Researcher: What is the target, and where is its binding site?

Modeller: It is a restriction endonuclease fold toxin from Paenibacillus, possibly just one domain. The site comprises a helix, a strand and adjoining loops.

Researcher: The target sequence is: MIKVPKEDEAADMLAQKLGGESRVKFSNDHNGREFDTVSDQYIAQTKPPLKSLDKQFRKQAKATIEAAIETGRKAYFHFEGVPDDRVLRQLKEYAERYGVEIIIDTKPLKP

The starting nanobody, numbered sequentially rather than by an antibody scheme, is: QVQLQESGGGLVQAGGSLRLSCAASGSIFNISTMGWYRQAPGKLRELVAAIEPSGSTEYADSVKGRFTISRDNAKNTVYLQMNSLKAEDTAVYYCNAFSYYNTIMVFYWGQGTQVTVSS

Folding the sequences together gives this model.
Amino acid sequence: MIKVPKEDEAADMLAQKLGGESRVKFSNDHNGREFDTVSDQYIAQTKPPLKSLDKQFRKQAKATIEAAIETGRKAYFHFEGVPDDRVLRQLKEYAERYGVEIIIDTKPLKP
Amino acid sequence: QVQLQESGGGLVQAGGSLRLSCAASGSIFNISTMGWYRQAPGKLRELVAAIEPSGSTEYADSVKGRFTISRDNAKNTVYLQMNSLKAEDTAVYYCNAFSYYNTIMVFYWGQGTQVTVSS
Repeated sequence: MIKVPKEDEAADMLAQKLGGESRVKFSNDHNGREFDTVSDQYIAQTKPPLKSLDKQFRKQAKATIEAAIETGRKAYFHFEGVPDDRVLRQLKEYAERYGVEIIIDTKPLKP
Repeated sequence: QVQLQESGGGLVQAGGSLRLSCAASGSIFNISTMGWYRQAPGKLRELVAAIEPSGSTEYADSVKGRFTISRDNAKNTVYLQMNSLKAEDTAVYYCNAFSYYNTIMVFYWGQGTQVTVSS
């Protein structure tokens, strides 16, 4: 059994950094998409330093980017350390494909 | 906050030339790879040219030999010299800044400038 970090703790720390609300979704979102942080400027997600690129991350990243575009915000992807290079390359490709402002932050929030 | 402002677009006849400019506000220009992308109606945005802080350049195959990217670090400005223009060069041209500083990577976009090449 692998214990994962509490997402609400990491989301709360990211919200404090970005000046927003943690673990939120928009009331009119039919898909019920939840984001770790929403601020005036950002739609944001925080993840552990992923060791591979997988379908779940790609789906979440696209949803974050789409919400950022729809709401006039920037997409902010935080990692608790440097993830696998394939993850970073995928986010770069999305920034180019969607023409969206993207921030990728790999500085750990946890001590 | 960073802003990118394109200028220099317009209507030009095939075989003609235009020079695009993109002025960056804020402090990121000197550490950024600056680039030009274009998007024609119904098409995906594509890279045209990029220039690193070092001066190293990259071009899409379709523009090699016709377009030249350059940067003036003192003016925080990137340029795209477009020669021998063709109808297929018609698009909205977007300035882009990509920077990687410490642990943060950022992509910024301008609002775009229209280039129309008439035959």

How do they meet?

Modeller: All structures and outcomes here are computed predictions, untested by experiment. The binder's CDR3 loop runs along the target's strand, with binder residues 103, 105 and 107 forming backbone hydrogen bonds to target Thr106, Ile104 and Ile102. Framework residues Tyr37 and Trp109 hydrogen-bond to target Glu96 and the Val100 backbone, respectively. Each round edits the best binder so far, called the reference.

Researcher: We begin with Ile104 to Leu and Phe107 to Asp. The isoleucine touches target Asp105, and the phenylalanine rests on target Lys92 and Ala95. What happens?

Modeller: The calculation strongly disfavors the pair and gives no reliable pose. Aspartate plausibly pays to shed water at a hydrophobic contact, though the leucine may contribute.

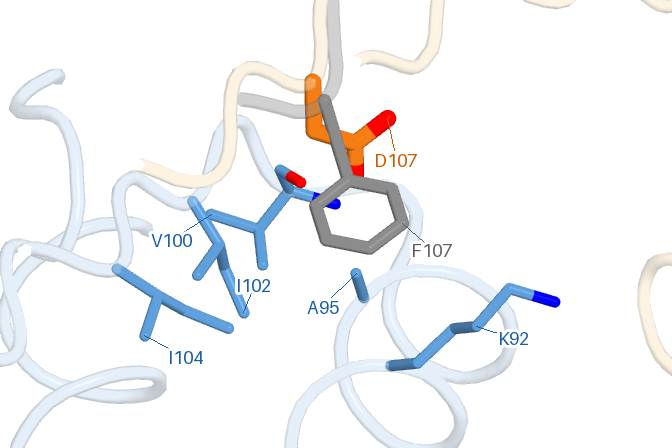
Phe107 to Asp, overlaid on the reference pose near target Lys92 and Ala95, with the old side chain gray, the new orange and target residues blue. These views use one predicted model apiece and draw its polar contacts as dashes; the discussion ignores those that don't recur across predictions.

Researcher: What about Thr103 to Leu with Met105 to Arg? Thr103 contacts target Thr106 and Lys107, while Met105 lies against target Leu88 and Ile104.

Modeller: This scores far below the reference, with no dependable placement. Arginine brings charge to a greasy patch, and leucine removes a polar group, so either could be responsible.

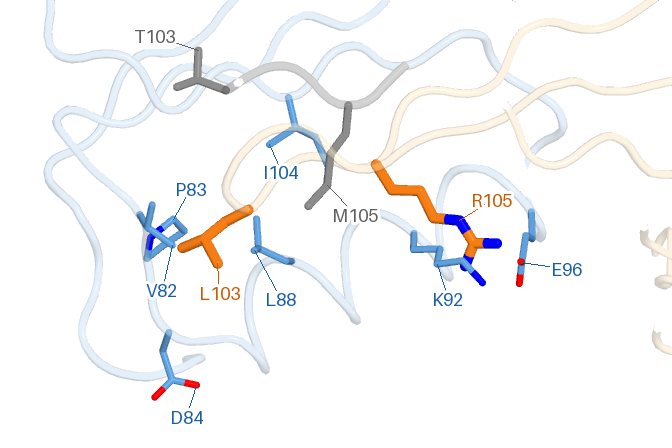
Thr103 to Leu and Met105 to Arg, overlaid near target Leu88 and Ile104.

Researcher: Suppose those hydrophobic contacts change together, through Met105 to Trp and Phe107 to Arg?

Modeller: That is expected to reduce affinity sharply, and the pose becomes uncertain. Tryptophan remains largely hydrophobic, so I suspect the arginine, which puts positive charge near target Lys92.

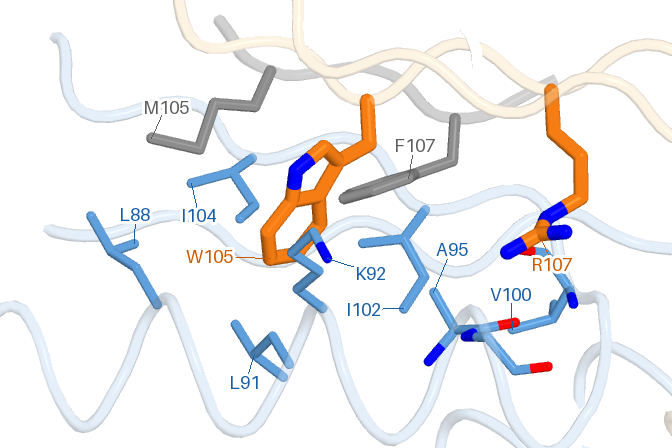
Met105 to Trp and Phe107 to Arg, with target Leu88, Lys92 and Ala95.

Researcher: And Met105 to Arg alongside Asn30 to Ser, a CDR1 position with no consistent target contact?

Modeller: A large drop in binding is predicted, without a trustworthy pose. Since Asn30 contributes no steady contact, the likelier problem is charge against target Leu88 and Ile104.

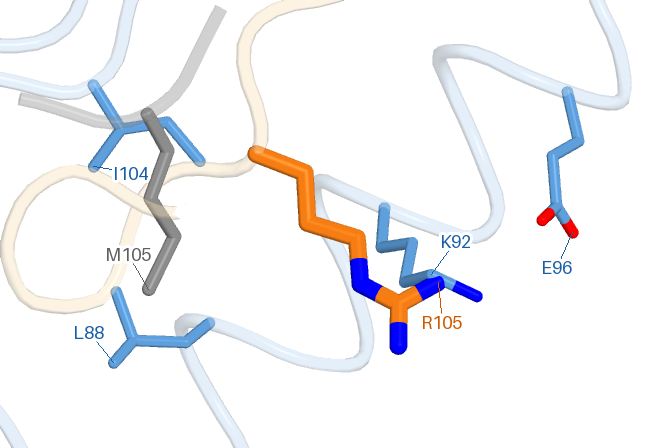
Met105 to Arg, overlaid near target Leu88 and Ile104.

Researcher: How do Val106 to Gln and Tyr108 to Trp fare? The valine leans on target Ile103, and the tyrosine grazes target Glu101.

Modeller: They score about level with the reference, which stays. Glutamine only brushes target Ile102 and Ile103, and tryptophan still grazes Glu101. Side chains alternate faces along a strand, so these probably point away from the main hydrophobic contact.

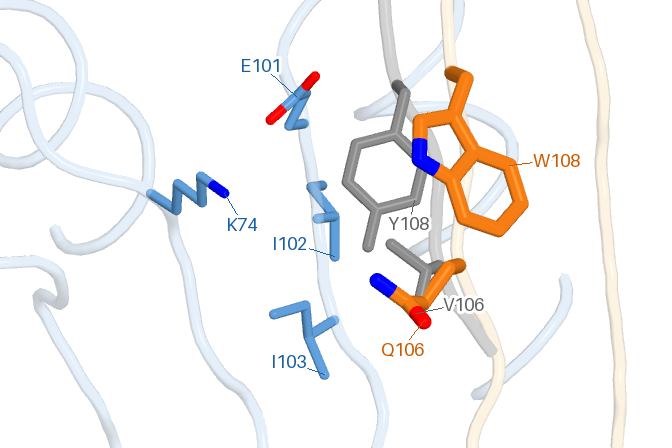
Val106 to Gln and Tyr108 to Trp, with target Glu101, Ile102 and Ile103.

Researcher: Take Phe107 to Thr, at the helix contact, with Tyr108 to Asp, beside target Glu101.

Modeller: The pair is heavily disfavored, and no convincing complex emerges. Threonine may cover too little of the helix, while aspartate could repel the glutamate.

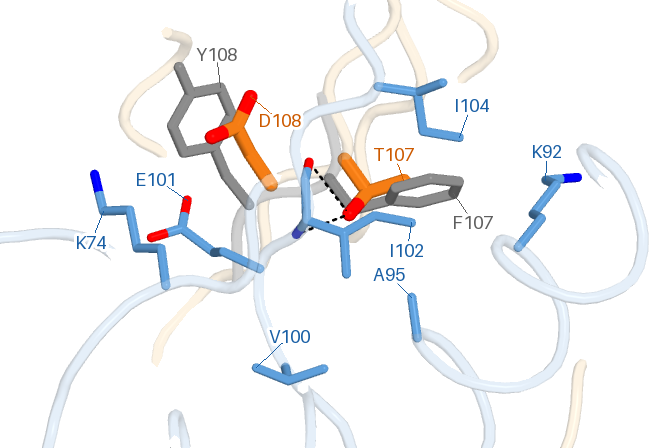
Phe107 to Thr and Tyr108 to Asp, with target Lys92, Ala95 and Glu101.

Researcher: What of Val106 to Asp and Tyr108 to Phe, at the contacts with target Ile103 and Glu101?

Modeller: They are predicted to diminish binding greatly, leaving the pose unresolved. Phenylalanine merely removes a hydroxyl, so aspartate is the stronger suspect. It suits strands poorly and adds negative charge near target Glu101.

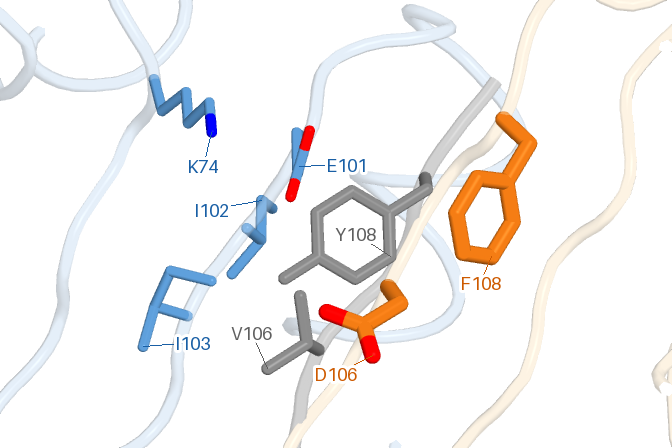
Val106 to Asp and Tyr108 to Phe, with target Glu101 and Ile103.

Researcher: Now Phe107 to Gln and Tyr108 to Arg, again replacing the rings at the target's helix and Glu101?

Modeller: The variant scores far below the reference and has no credible pose. Arginine could in principle pair with the glutamate, but any such benefit apparently fails to offset a polar residue at binder position 107.

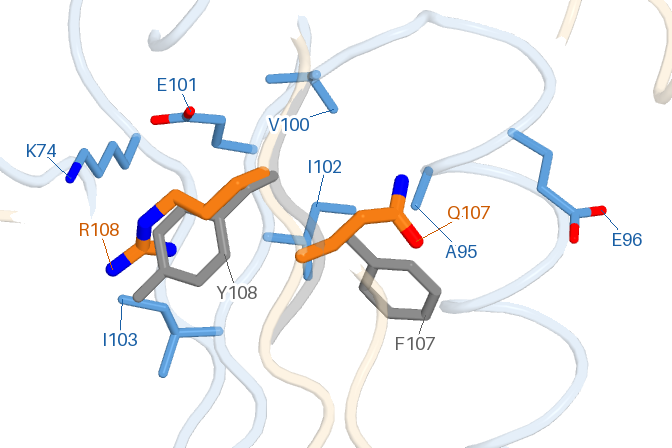
Phe107 to Gln and Tyr108 to Arg, overlaid near target Ala95 and Glu101.

Researcher: Consider Thr103 to Ser, beside target Thr106 and Lys107, with Met105 to Trp, over target Leu88 and Ile104.

Modeller: Predicted binding is essentially unchanged, so neither edit is kept. Serine preserves the backbone's hydrogen bonds and the Lys107 contact, although it no longer nestles against Thr106. Tryptophan retains methionine's contacts, suggesting that this patch accepts bulk and that its earlier partner, Arg107, is the greater liability.

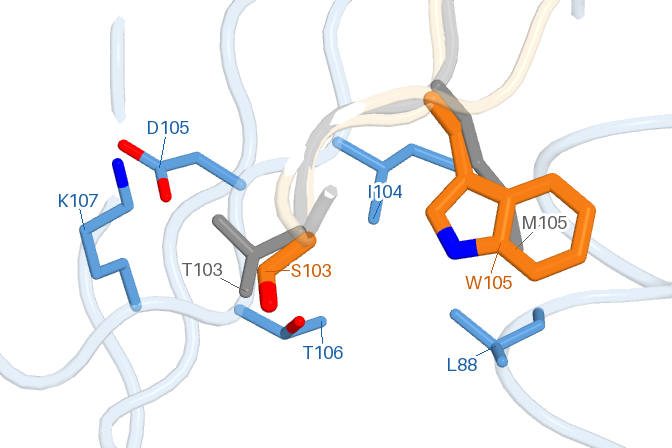
Thr103 to Ser and Met105 to Trp, with target Leu88, Ile104 and Thr106.

Researcher: What about Tyr100 to Lys and Thr103 to Asn? The tyrosine has no stable target contact, and the threonine adjoins target Thr106 and Lys107.

Modeller: Together they are predicted to boost binding greatly, and this becomes the reference. Asparagine keeps threonine's contacts and adds a side-chain hydrogen bond to target Thr106. Binder Val106 and Tyr108 now also settle against target Glu101. The new bond may help, but Lys100, despite lacking steady contacts, could influence the loop's shape or charge.

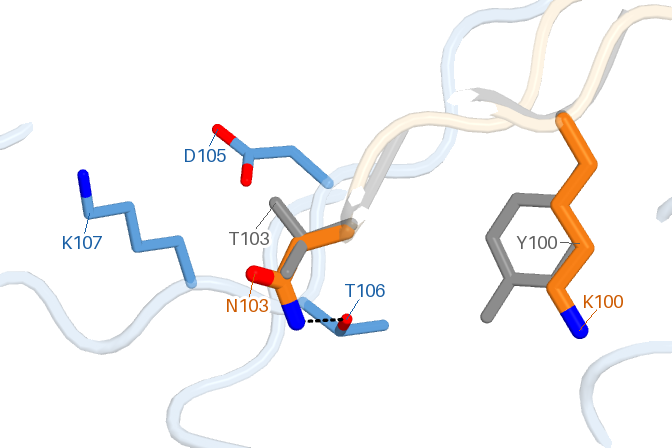
Tyr100 to Lys and Thr103 to Asn, with target Asp105, Thr106 and Lys107.

Researcher: From there, Glu58 to Thr and Asn103 to Leu? Glu58, in CDR2, makes no lasting contact, while Asn103 bonds to target Thr106.

Modeller: Expected affinity falls steeply, and the binder cannot be placed reliably. Leucine appears again in a poor variant, so a sizeable hydrophobic group may be unsuited to this polar spot.

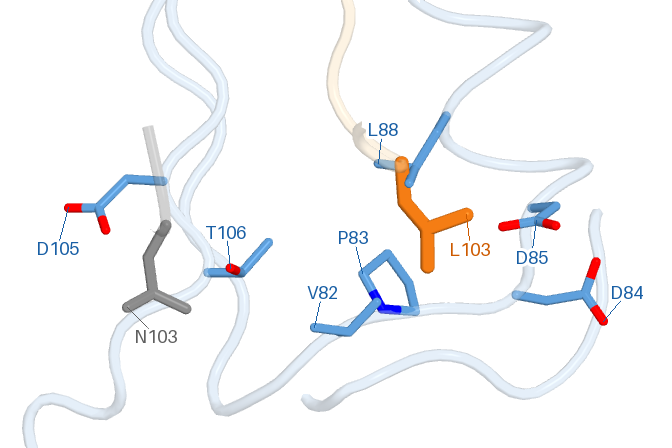
Asn103 to Leu, overlaid near target Asp105 and Thr106.

Researcher: How about Phe98 to His and Ile104 to Leu? Phe98 has no regular target partner, and Ile104 meets target Asp105.

Modeller: The calculation disfavors this by a wide margin. Histidine skims target Lys92, leucine still meets Asp105, and binder Val106 loses its contact with target Glu101. These small shifts hardly explain the drop, although isoleucine's branching near the backbone may support the strand better.

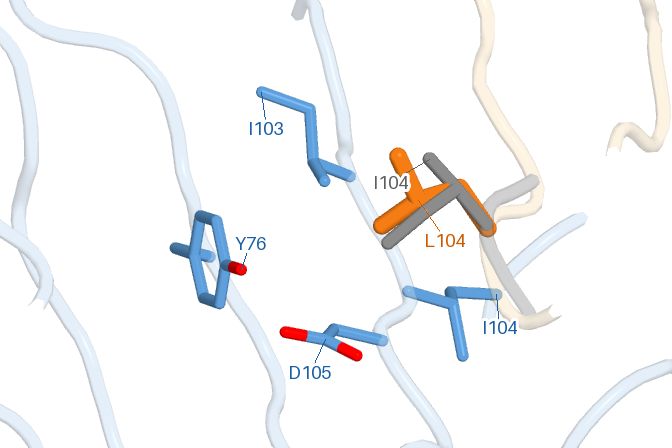
Ile104 to Leu, with target Ile103 and Asp105.

Researcher: And Val106 to Ser with Tyr108 to Ser? Both currently touch target Glu101, and the valine also touches target Ile103.

Modeller: The result scores about the same, so the reference stands. Ser106 just brushes target Ile102 and Ile103, and Ser108 scarcely reaches Glu101. Close packing on this face seems dispensable.

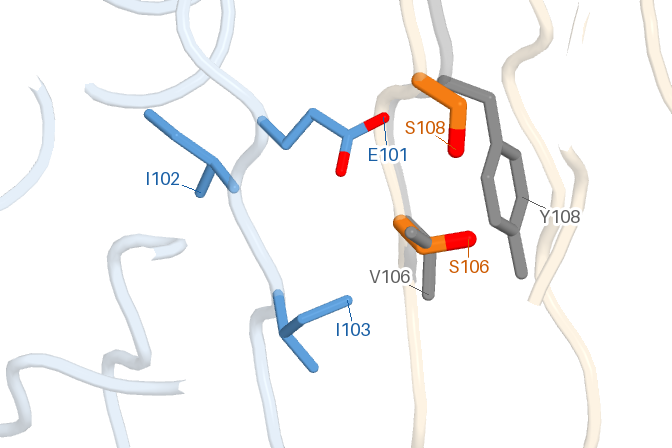
Val106 to Ser and Tyr108 to Ser, with target Glu101 and Ile103.

Researcher: What if Val106 to Ile, on that face, accompanies Phe107 to Gln, facing target Lys92 and Ala95?

Modeller: That is expected to reduce affinity substantially, with no settled pose. Isoleucine is a conservative replacement at a fairly tolerant position, which points toward glutamine's polar amide as the difficulty.

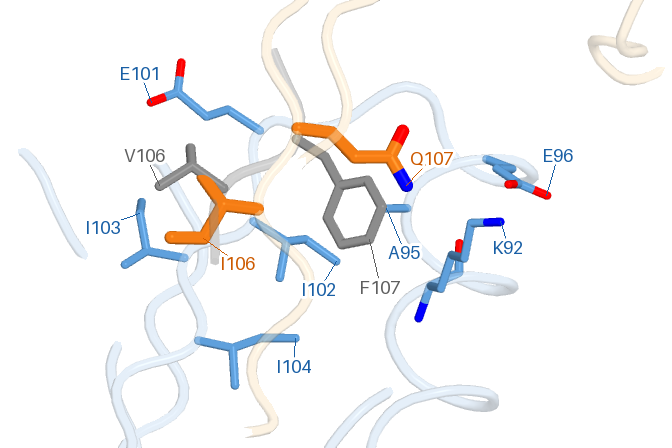
Val106 to Ile and Phe107 to Gln, overlaid near target Lys92, Ala95 and Ile103.

Researcher: Then Asn103 to Glu and Phe107 to Asp, at the contacts with target Thr106 and the helix?

Modeller: These score far below the reference and yield no reliable arrangement. Acids near target Asp105 and Glu96 could be repelled, and the phenyl contact disappears. Their separate effects are unknown.

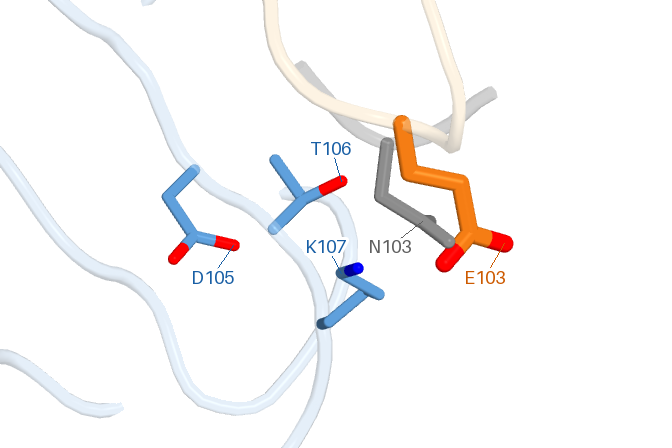
Asn103 to Glu, with target Asp105, Thr106 and Lys107.

Researcher: What follows from Ile104 to His, beside target Asp105, and Met105 to Arg, over target Leu88 and Ile104?

Modeller: The pair is predicted to diminish binding severely, and its placement is doubtful. Arg105 fares badly with each partner, consistent with a preference for hydrophobic contact. That leaves histidine's own effect unclear.

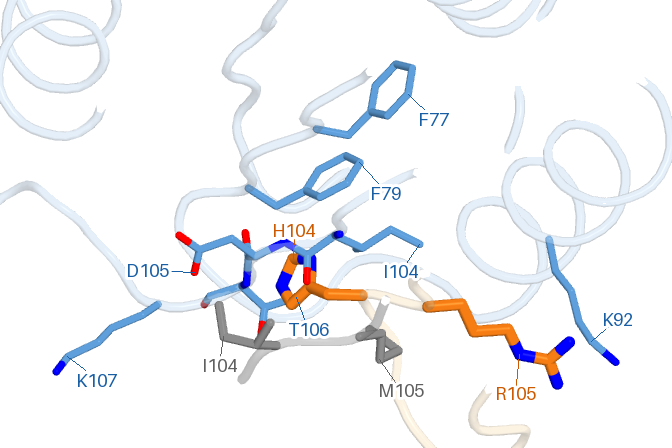
Ile104 to His and Met105 to Arg, overlaid near target Ile104 and Asp105.

Researcher: What about Phe98 to Trp and Phe107 to Leu? The former has no persistent contact, and the latter covers target Lys92 and Ala95.

Modeller: The calculation strongly favors them, and both enter the reference. Trp98 lies against target Lys92, while Leu107 meets target Ala95 and Glu96 and keeps the backbone bond to Ile102. In the framework, Leu44 gains contact with target Tyr98, and Arg45 forms a backbone hydrogen bond with target Arg97. Binder Tyr108 loosens from target Glu101. Leucine may let the helix sit closer while tryptophan takes over the lysine contact, but neither edit is isolated.

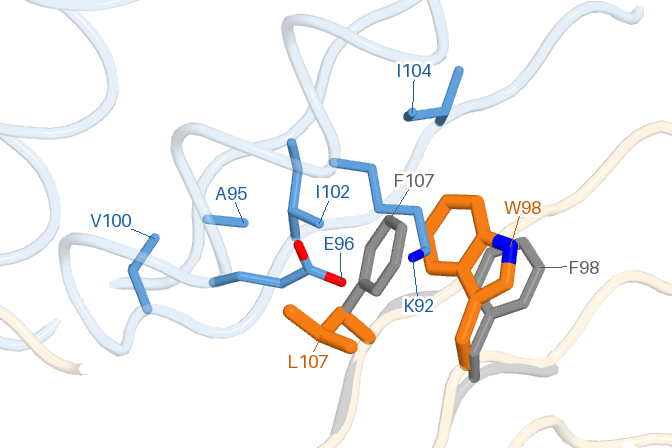
Phe98 to Trp and Phe107 to Leu, with target Lys92, Ala95 and Glu96.

Researcher: And Asn103 to Thr with Tyr108 to Met? The asparagine bonds to target Thr106, and the tyrosine grazes target Glu101.

Modeller: Predicted affinity barely moves, and the reference is retained. Threonine keeps the backbone's bonds and the contact with target Lys107, but loses the side-chain bond and packing with Thr106. Methionine still grazes Glu101. Asparagine's additional bond therefore seems inessential here, which cautions against crediting it for the earlier gain.

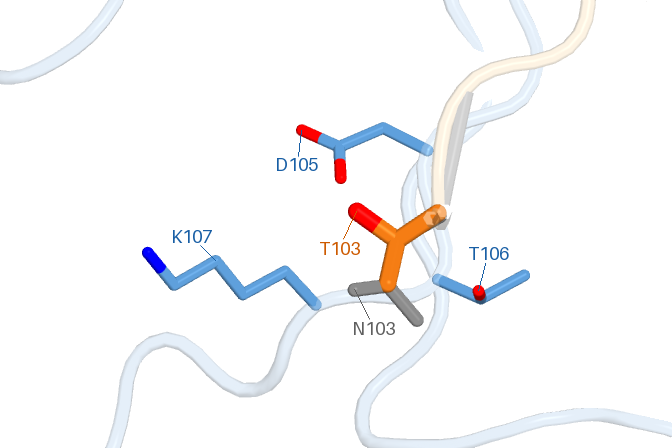
Asn103 to Thr, with target Asp105, Thr106 and Lys107.

Researcher: Which design is best overall?

Modeller: The one carrying Phe98 to Trp, Tyr100 to Lys, Thr103 to Asn and Phe107 to Leu. It scores far above the start, with a confidently predicted interface.

Its sequence is: QVQLQESGGGLVQAGGSLRLSCAASGSIFNISTMGWYRQAPGKLRELVAAIEPSGSTEYADSVKGRFTISRDNAKNTVYLQMNSLKAEDTAVYYCNAWSKYNNIMVLYWGQGTQVTVSS

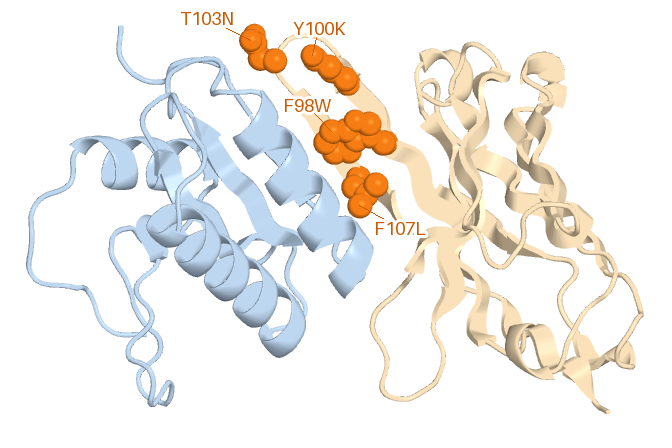
The final complex, with the target pale blue, the binder pale orange and side chains differing from the start as orange spheres.

Researcher: What does this target want from a binder?

Modeller: The predictions favor a CDR3 paired through its backbone with target Ile102, Ile104 and Thr106, presenting hydrophobic side chains toward the helix. That means methionine or tryptophan at binder position 105, and leucine or phenylalanine at 107, with Leu107 plus Trp98 the best combination seen. Binder position 103 suits small polar residues: asparagine, threonine or serine. Ile104 is worth retaining, as is Lys100, whose role is unexplained. Framework Tyr37, Leu44, Arg45 and Trp109 complete the interface around target Glu96 through Val100, while binder positions 106 and 108 allow more variety.

The predictions argue against arginine at binder position 105 and polar or charged residues at 107. Leucine or glutamate at 103 and aspartate at 106 or 108 also look risky, though all these inferences come from paired edits.